# Designing a nanobody against a DNA ligase BRCT domain

The target is the BRCT domain of DNA ligase from Mycobacterium leprae, and the binder is a nanobody (VHH).

Target sequence: SVLPTCEGLTIVVTGSLAGFSRDDAKEAIVARGGKVAGSVSKKIAYVVVGDLPGYKYDKAVELGVPILNEDGFRLLLEQGPPVQQVVD

Starting nanobody: QVQLQESGGGLVQAGGSLRLSCAASGRTSVLNGMGWFRQAPGKEREFVTAIDWSRGYTNYADSVKGRFTISRDNAKNTAYLQMNSLKPEDTAVYYCAGSIFSLVRGPEQYPYWGQGTQVTVSS

Modelled complex:
């Protein structure tokens, strides 16, 4: 009974997250309609970066794939991709 | 939430320089990137530059590459835009923007915005 905030998104998680084990992060994404990939490509919606992320961080920068920190990942899970509010 | 406040805008002669600042306050731990956009009268808001919060990677629009430099001070939660070799075409309202994502170029990917600061470059 979680909202499908990751519907249609393929996400790479790299490095160590303080509040998620590797499996917890995968389960959270899948439960919300997302997919987890092991490699960074232009098809990836987001790369979630924890501590010591290694070469996947640099690959995300090279390919222009958006990068989230852990707090941003929590917001993604809760609220989905950010939406800009229209102000008159 | 996150509040952004720009400063440093003004009137400058062509060839001159200005330095803009953008101070972030509030729940800043969610920010993973900051950027600058600008909007001239009658034109759409355009991407200028962005900086990655964690490792400082940068991305520049072709029109400003080599003339503008973005930087940040993590301890102060502040981003800076050094604008050199200014041209009348750079005249615009400059907006600081913040995102939970880094290295994004679309304004729709930035949920947090400052009020804007006017930069006017006279010939």
């Amino acid at each position: 009974s979680v909202l499908p905030t990751c519907e249609g998104l393929t996400i790479v998680v790299t490095g160590s997250l303080a509040g998620f084990s590797r499996d917890d992060a995968k389960e959270a994404i899948v439960a919300r309609g997302g997919k987890v990939a092991g490699s960074v490509s232009k098809k990836i919606a987001y790369v979630v970066v924890g501590d010591l992320p290694g070469y996947k961080y640099d690959k995300a920068v090279e390919l222009g794939v958006p990068i989230l920190n852990e707090d941003g990942f929590r917001l993604l899970l809760e609220q989905g991709p950010p939406v800009q509010q229209v102000v008159d | 939430q996150v509040q952004l406040q720009e400063s440093g805008g003004g009137l400058v002669q062509a060839g001159g320089s200005l330095r803009l600042s953008c101070a972030a306050s509030g729940r800043t731990s969610v920010l993973n990137g900051m950027g600058w956009f600008r909007q001239a009268p009658g034109k759409e808001r355009e991407f200028v530059t962005a900086i990655d919060w964690s490792r400082g990677y940068t991305n520049y629009a072709d029109s400003v590459k080599g003339r503008f430099t973005i930087s940040r001070d993590n301890a102060k939660n502040t981003a800076y835009l050094q604008m050199n070799s200014l041209k009348p075409e750079d005249t615009a309202v400059y907006y600081c923007a913040g995102s939970i994502f880094s290295l994004v170029r679309g304004p729709e990917q930035y949920p947090y915005w400052g009020q804007g600061t006017q930069v006017t470059v006279s010939s």

The site spans helical residues such as the target's Tyr57, Val61 and Leu75, strand residue Tyr46, and loops from Pro66 to Asn69 and Pro82 to Asp88. Numbering runs sequentially along each chain, without an antibody scheme. Every structure and every change in binding described here is computed, not measured.

The starting nanobody, which the model cannot place reliably on the target, serves as the current lead.

## 1. Position 101

The binder's Phe101, in CDR3, has no dependable contacts to go by. What happens on changing phenylalanine 101 to tryptophan?

Prediction: The candidate underperforms in silico. Its placement is also uncertain, so contacts offer no explanation.

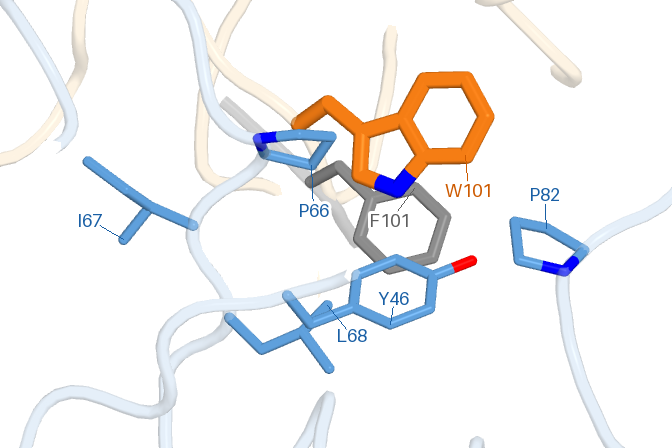
Binder phenylalanine 101 to tryptophan near target Tyr46, Pro66 and Leu68, with the old side chain gray, the new one orange and target residues blue. Here and below, any dashes link polar atoms that lie close in one sampled model; only those that persist from model to model count as bonds in the text.

## 2. Positions 52 and 101

The binder's Asp52, in CDR2, likewise has no established partners. How does aspartate 52 to histidine fare with phenylalanine 101 to leucine?

Prediction: The pair ranks lower. The complex remains unresolved, and neither substitution can be singled out.

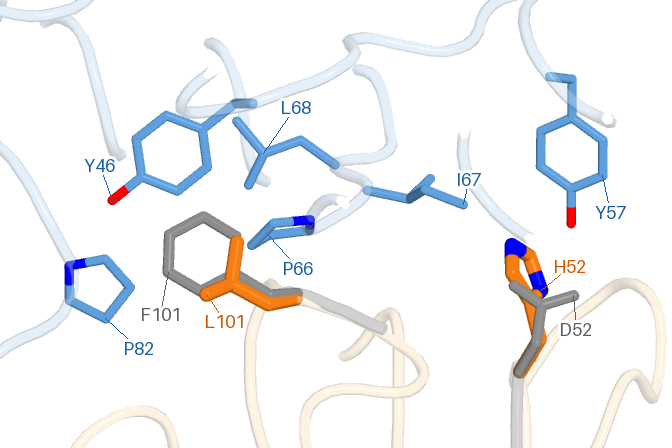
Binder aspartate 52 to histidine and phenylalanine 101 to leucine, with target Tyr46, Tyr57 and Leu68.

## 3. Position 111

The binder's Pro111 lies in CDR3, with no known contacts. What does proline 111 to methionine do?

Prediction: Predicted binding is improved, and this becomes the current lead. The nanobody now takes a defined position, with Met111 against the target's Pro82. The added nonpolar contact may help, as may freeing the backbone from proline's ring.

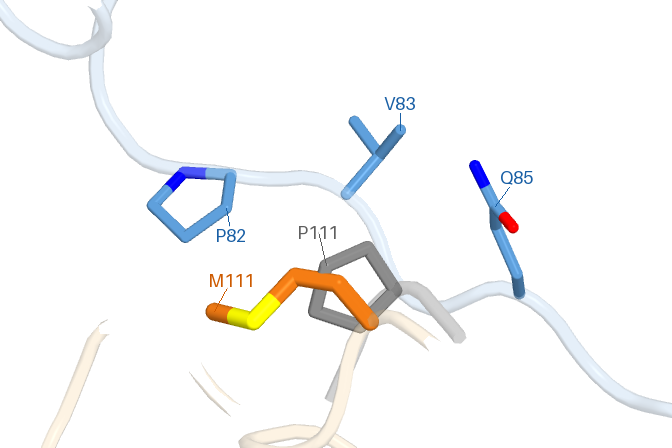
Binder proline 111 to methionine, with target Pro82, Val83 and Gln85.

## 4. Position 30

In CDR1, the binder's Val30 rests against the target's Asp71. How does valine 30 to proline compare?

Prediction: Predicted binding is essentially unchanged, so valine stays. Pro30 touches the target's Asp71 and Leu75, but the binder's Leu31 loses its backbone hydrogen bond to target Asn69. Gain and loss may cancel.

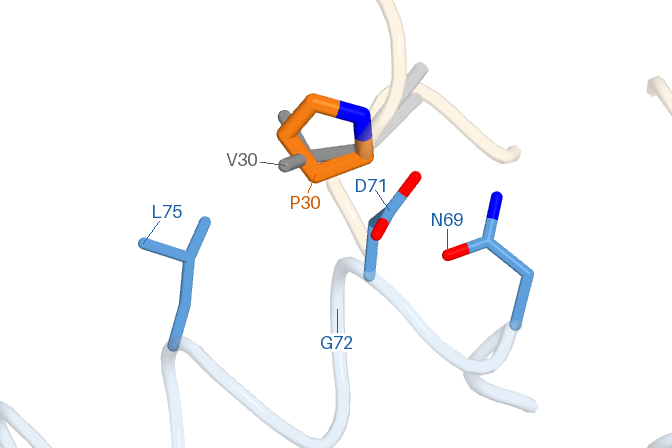
Binder valine 30 to proline, with target Asn69, Asp71 and Leu75.

## 5. Positions 31 and 112

The binder's Leu31 bonds through its backbone to target Asn69, while its CDR3 Tyr112 grazes target Leu75. What follows from leucine 31 to phenylalanine plus tyrosine 112 to asparagine?

Prediction: The candidate ranks lower and is set aside. It has no reliable placement, and either substitution could be responsible.

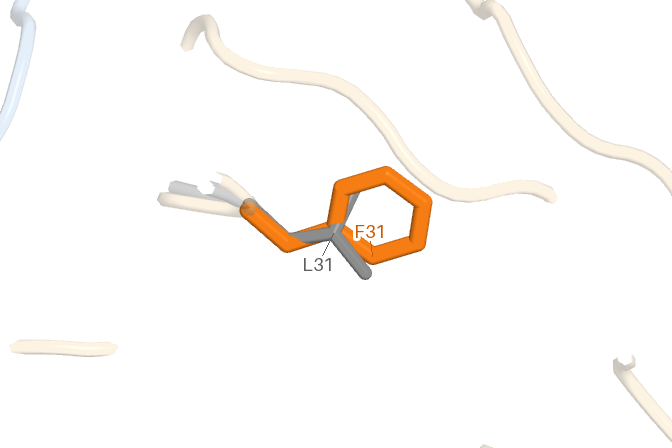
Binder leucine 31 to phenylalanine, with no target residue near enough to draw.

## 6. Positions 100 and 101

In CDR3, the binder's Ile100 lies against target Leu68 and Pro82, and its Phe101 meets these along with Tyr46 and Pro66. What about isoleucine 100 to glutamate with phenylalanine 101 to tryptophan?

Prediction: Predicted binding is reduced, and the docking becomes uncertain. A charge is plausibly costly on this hydrophobic patch, and tryptophan may be too bulky, though the effects cannot be separated.

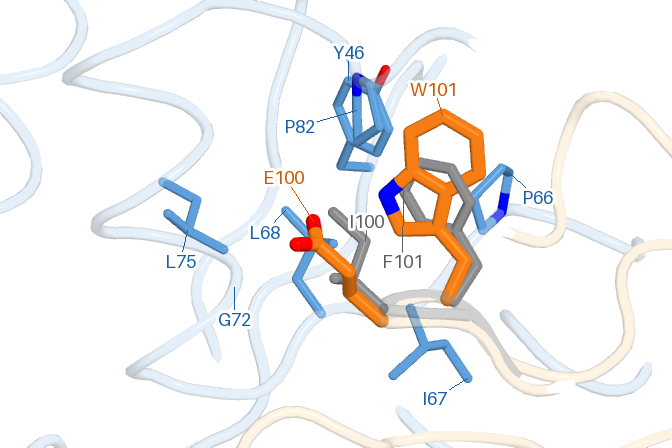
Binder isoleucine 100 to glutamate and phenylalanine 101 to tryptophan, with target Tyr46, Pro66, Leu68 and Pro82.

## 7. Positions 57 and 112

The binder's own Tyr57, in CDR2, touches the target's Tyr57 and Val61 and hydrogen-bonds to its Asp58. Binder Tyr112 brushes target Leu75. How does tyrosine 57 to leucine fare with tyrosine 112 to arginine?

Prediction: This candidate ranks far lower, with no trustworthy placement. Leucine cannot make tyrosine's side-chain hydrogen bond, but the new charge at 112 could equally be the cause.

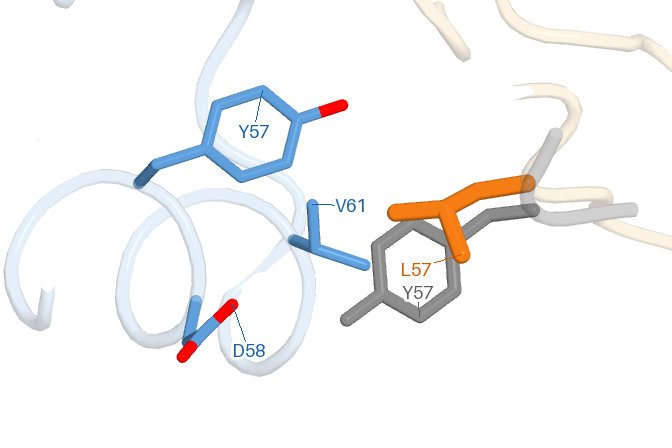
Binder tyrosine 57 to leucine, with target Tyr57, Asp58 and Val61.

## 8. Positions 29 and 102

The binder's Ser29, in CDR1, hydrogen-bonds to target Asp71 and, through its backbone, to Asn69. Its CDR3 Ser102 pairs backbone to backbone with target Ile67. What comes of serine 29 to lysine and serine 102 to alanine?

Prediction: The pair outperforms the current lead in silico and replaces it. Both backbone bonds persist. Lys29 now lies against Asp71, and Ala102 against Ile67. The binder's Arg55 trades its salt bridge with target Asp58 for a backbone contact, a hydrogen bond to target Gly50. A positive charge near aspartate and a nonpolar methyl beside isoleucine could each contribute.

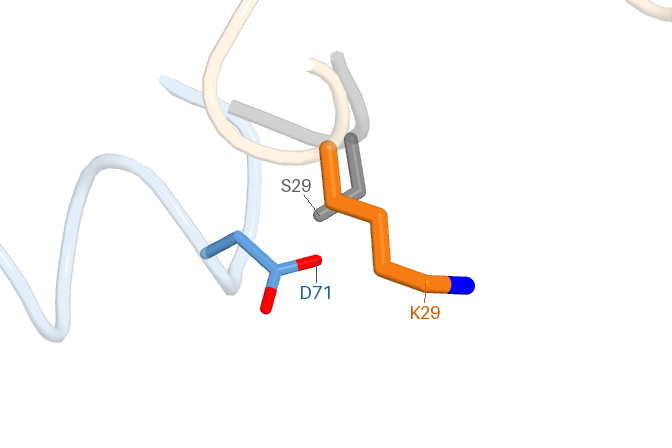
Binder serine 29 to lysine, with target Asp71.

## 9. Positions 101 and 107

The binder's Phe101 sits among target Tyr46, Pro66, Leu68 and Pro82, whereas its CDR3 Pro107 has no lasting contact. What is the effect of phenylalanine 101 to isoleucine with proline 107 to glycine?

Prediction: The candidate underperforms in silico. Ile101 misses Leu68, and Gly107 only skims target Gln84. Binder Ala102 loses its side-chain contact with target Ile67, although binder Val30 gains target Leu75 and Arg55 returns to target Asp58. Isoleucine probably covers the patch less fully than a ring.

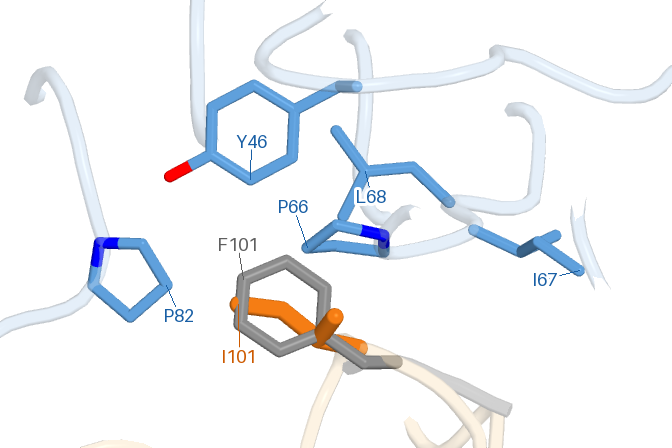
Binder phenylalanine 101 to isoleucine, with target Tyr46, Pro66, Leu68 and Pro82.

## 10. Positions 32 and 52

The binder's Asn32, in CDR1, hydrogen-bonds to the backbone of target Ile67 and touches Asn69. Its Asp52 touches and hydrogen-bonds to target Tyr57. How do asparagine 32 to histidine and aspartate 52 to leucine compare?

Prediction: Predicted binding is reduced. His32 keeps its bond and adds contact with target Ile67 and Leu68, but Leu52 hardly reaches target Tyr57. The two Tyr57 residues separate, and binder Arg55 releases target Gly50. A loosened CDR2 may outweigh the extra packing.

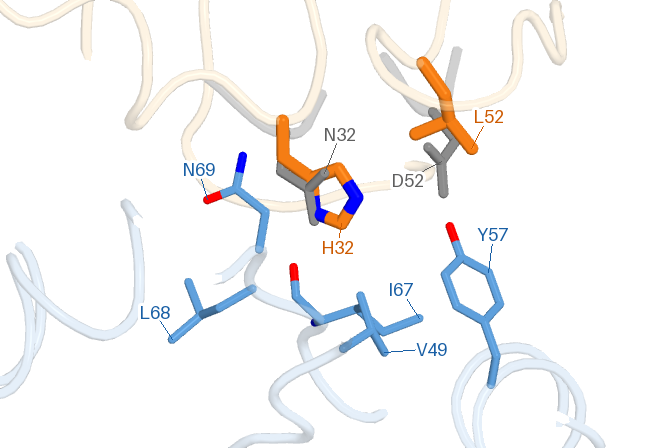
Binder asparagine 32 to histidine and aspartate 52 to leucine, with target Tyr57, Ile67 and Asn69.

## 11. Position 54

The binder's Ser54, in CDR2, makes no consistent target contact. What happens with serine 54 to lysine?

Prediction: The candidate underperforms by a wide margin in silico and can no longer be placed with confidence. The contacts do not explain this, though a long, charged side chain may not fit here.

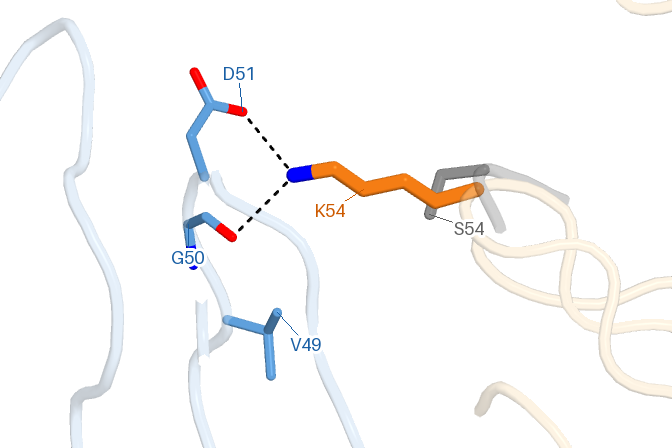
Binder serine 54 to lysine, with target Val49, Gly50 and Asp51.

## 12. Position 107

The binder's Pro107 has no regular partner on the target. What does proline 107 to arginine do?

Prediction: Predicted binding is about the same, and the current lead stands. Arg107 just brushes target Val87, probably too lightly to matter.

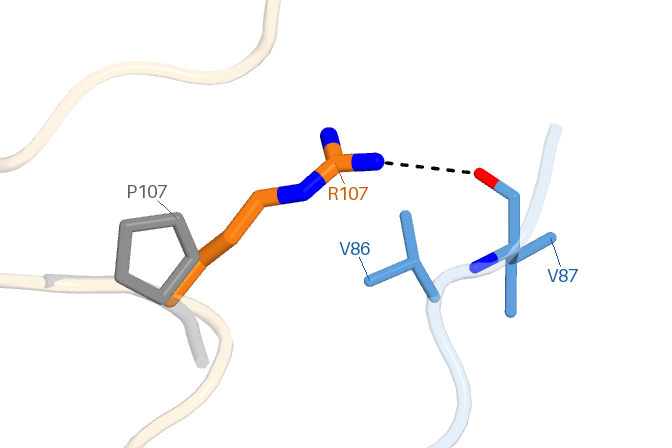
Binder proline 107 to arginine, with target Val86 and Val87.

## 13. Positions 101 and 107

The binder's Phe101 covers the patch around target Leu68, while its Pro107 stays largely clear. How does phenylalanine 101 to isoleucine fare with proline 107 to tyrosine?

Prediction: It ranks lower. Tyr107 settles against target Gln84 and binder Val30 reaches target Leu75, but Ile101 again misses Leu68. Binder Ala102 loses its packing with target Ile67, and Arg55 its bond to target Gly50. The peripheral gains apparently cannot compensate.

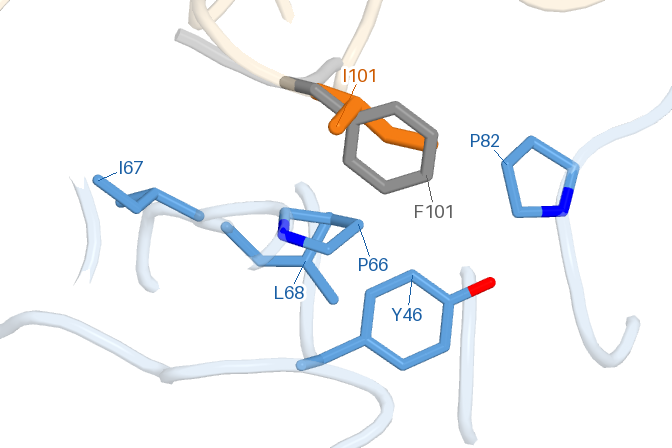
Binder phenylalanine 101 to isoleucine, with target Tyr46, Pro66, Ile67, Leu68 and Pro82.

## 14. Position 101

The binder's Phe101 contacts target Tyr46, Pro66, Leu68 and Pro82. What does phenylalanine 101 to isoleucine do alone?

Prediction: Predicted binding is sharply reduced, and no dependable arrangement emerges. This isolates isoleucine as a liability, probably because it lacks the ring's broad surface. Why the versions also altered at 107 suffer less is unclear.

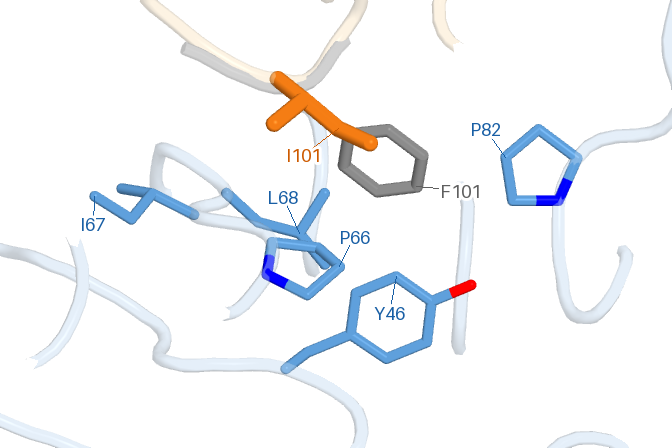
Binder phenylalanine 101 to isoleucine, among target Tyr46, Pro66, Leu68 and Pro82.

## 15. Position 31

The binder's Leu31 engages target Asn69 through a backbone hydrogen bond. What follows from leucine 31 to asparagine?

Prediction: The candidate ranks lower. Asn31 holds no persistent contact, although the binder's framework Trp113 gains a hydrogen bond to target Gln85. Leucine may help shape CDR1 so that its backbone reaches Asn69.

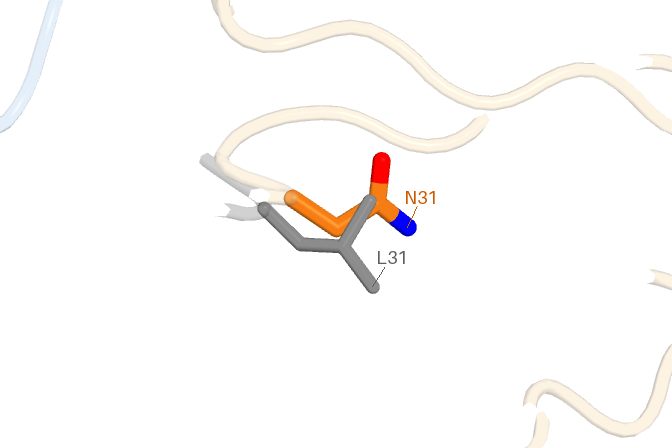
Binder leucine 31 to asparagine, with no target residue within drawing range.

## 16. Position 103

In CDR3, the binder's Leu103 leans on target Val61. How does leucine 103 to phenylalanine compare?

Prediction: It ranks higher and becomes the current lead. Phe103 keeps the Val61 contact, while binder Arg55 loses its bond to target Gly50. No new partner explains the gain, but the larger ring may cover this nonpolar surface better.

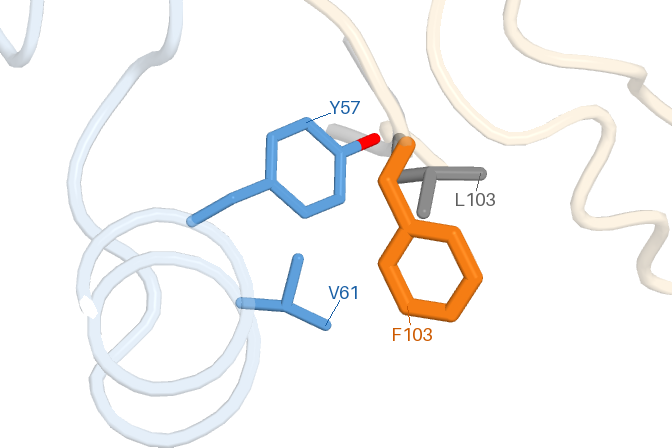
Binder leucine 103 to phenylalanine, with target Tyr57 and Val61.

## 17. Positions 57 and 107

The binder's Tyr57 touches target Tyr57 and hydrogen-bonds to target Asp58, while binder Pro107 lacks a stable contact. What comes of tyrosine 57 to aspartate with proline 107 to arginine?

Prediction: The candidate outperforms the current lead in silico and takes its place. Asp57 has no lasting contact, and Arg107 grazes target Val87. However, binder Phe103 now also reaches target Tyr57 and Ile67, and binder Val30 gains target Gly72. Removing tyrosine may give Phe103 room. Arginine alone made little difference, but in an earlier lead, so the credit remains uncertain.

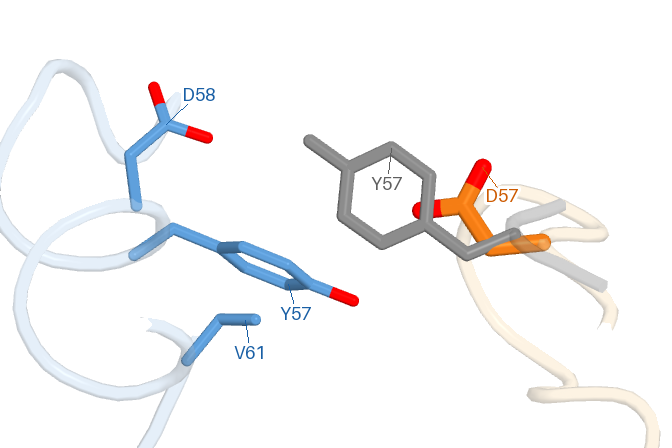
Binder tyrosine 57 to aspartate, with target Tyr57, Asp58 and Val61.

## What this target wants from a binder

Candidate 17 is the best overall, ranking far higher than the start with a confidently modelled interface. It carries Lys29, Asp57, Ala102, Phe103, Arg107 and Met111.

Final sequence: QVQLQESGGGLVQAGGSLRLSCAASGRTKVLNGMGWFRQAPGKEREFVTAIDWSRGDTNYADSVKGRFTISRDNAKNTAYLQMNSLKPEDTAVYYCAGSIFAFVRGREQYMYWGQGTQVTVSS

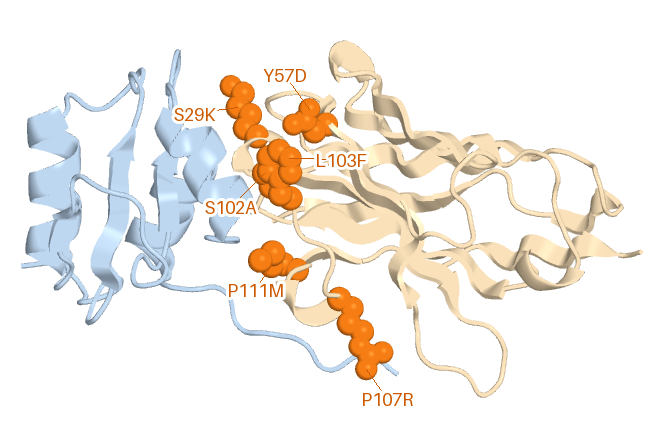
The final complex, with the target pale blue, the binder pale orange and side chains that differ from the start as orange spheres.

The predictions favor a hydrophobic CDR3. The binder's Ile100, Phe101 and Met111 share the patch formed by target Tyr46, Pro66, Leu68 and Pro82, with phenylalanine preferred over every alternative tried at 101. Small Ala102 sits against target Ile67 and pairs with its backbone, while aromatic Phe103 spans target Tyr57, Val61 and Ile67.

Hydrogen bonds and positive charges complete the modelled interface. The backbones of binder Lys29 and Leu31 bond to target Asn69, and binder Asn32 bonds to the backbone of target Ile67. Binder Arg27 and Arg55 form salt bridges with target Glu78 and Asp58, respectively, and binder Ser54 hydrogen-bonds to target Tyr57.

The predictions argue against isoleucine or tryptophan at binder position 101, lysine at 54 and asparagine at 31. Glutamate at 100 and replacements of Asp52 or Tyr112 also look unfavorable, though these appear only in pairs. Overall, the predictions favor close nonpolar packing by CDR3, flanked by intact backbone hydrogen bonds.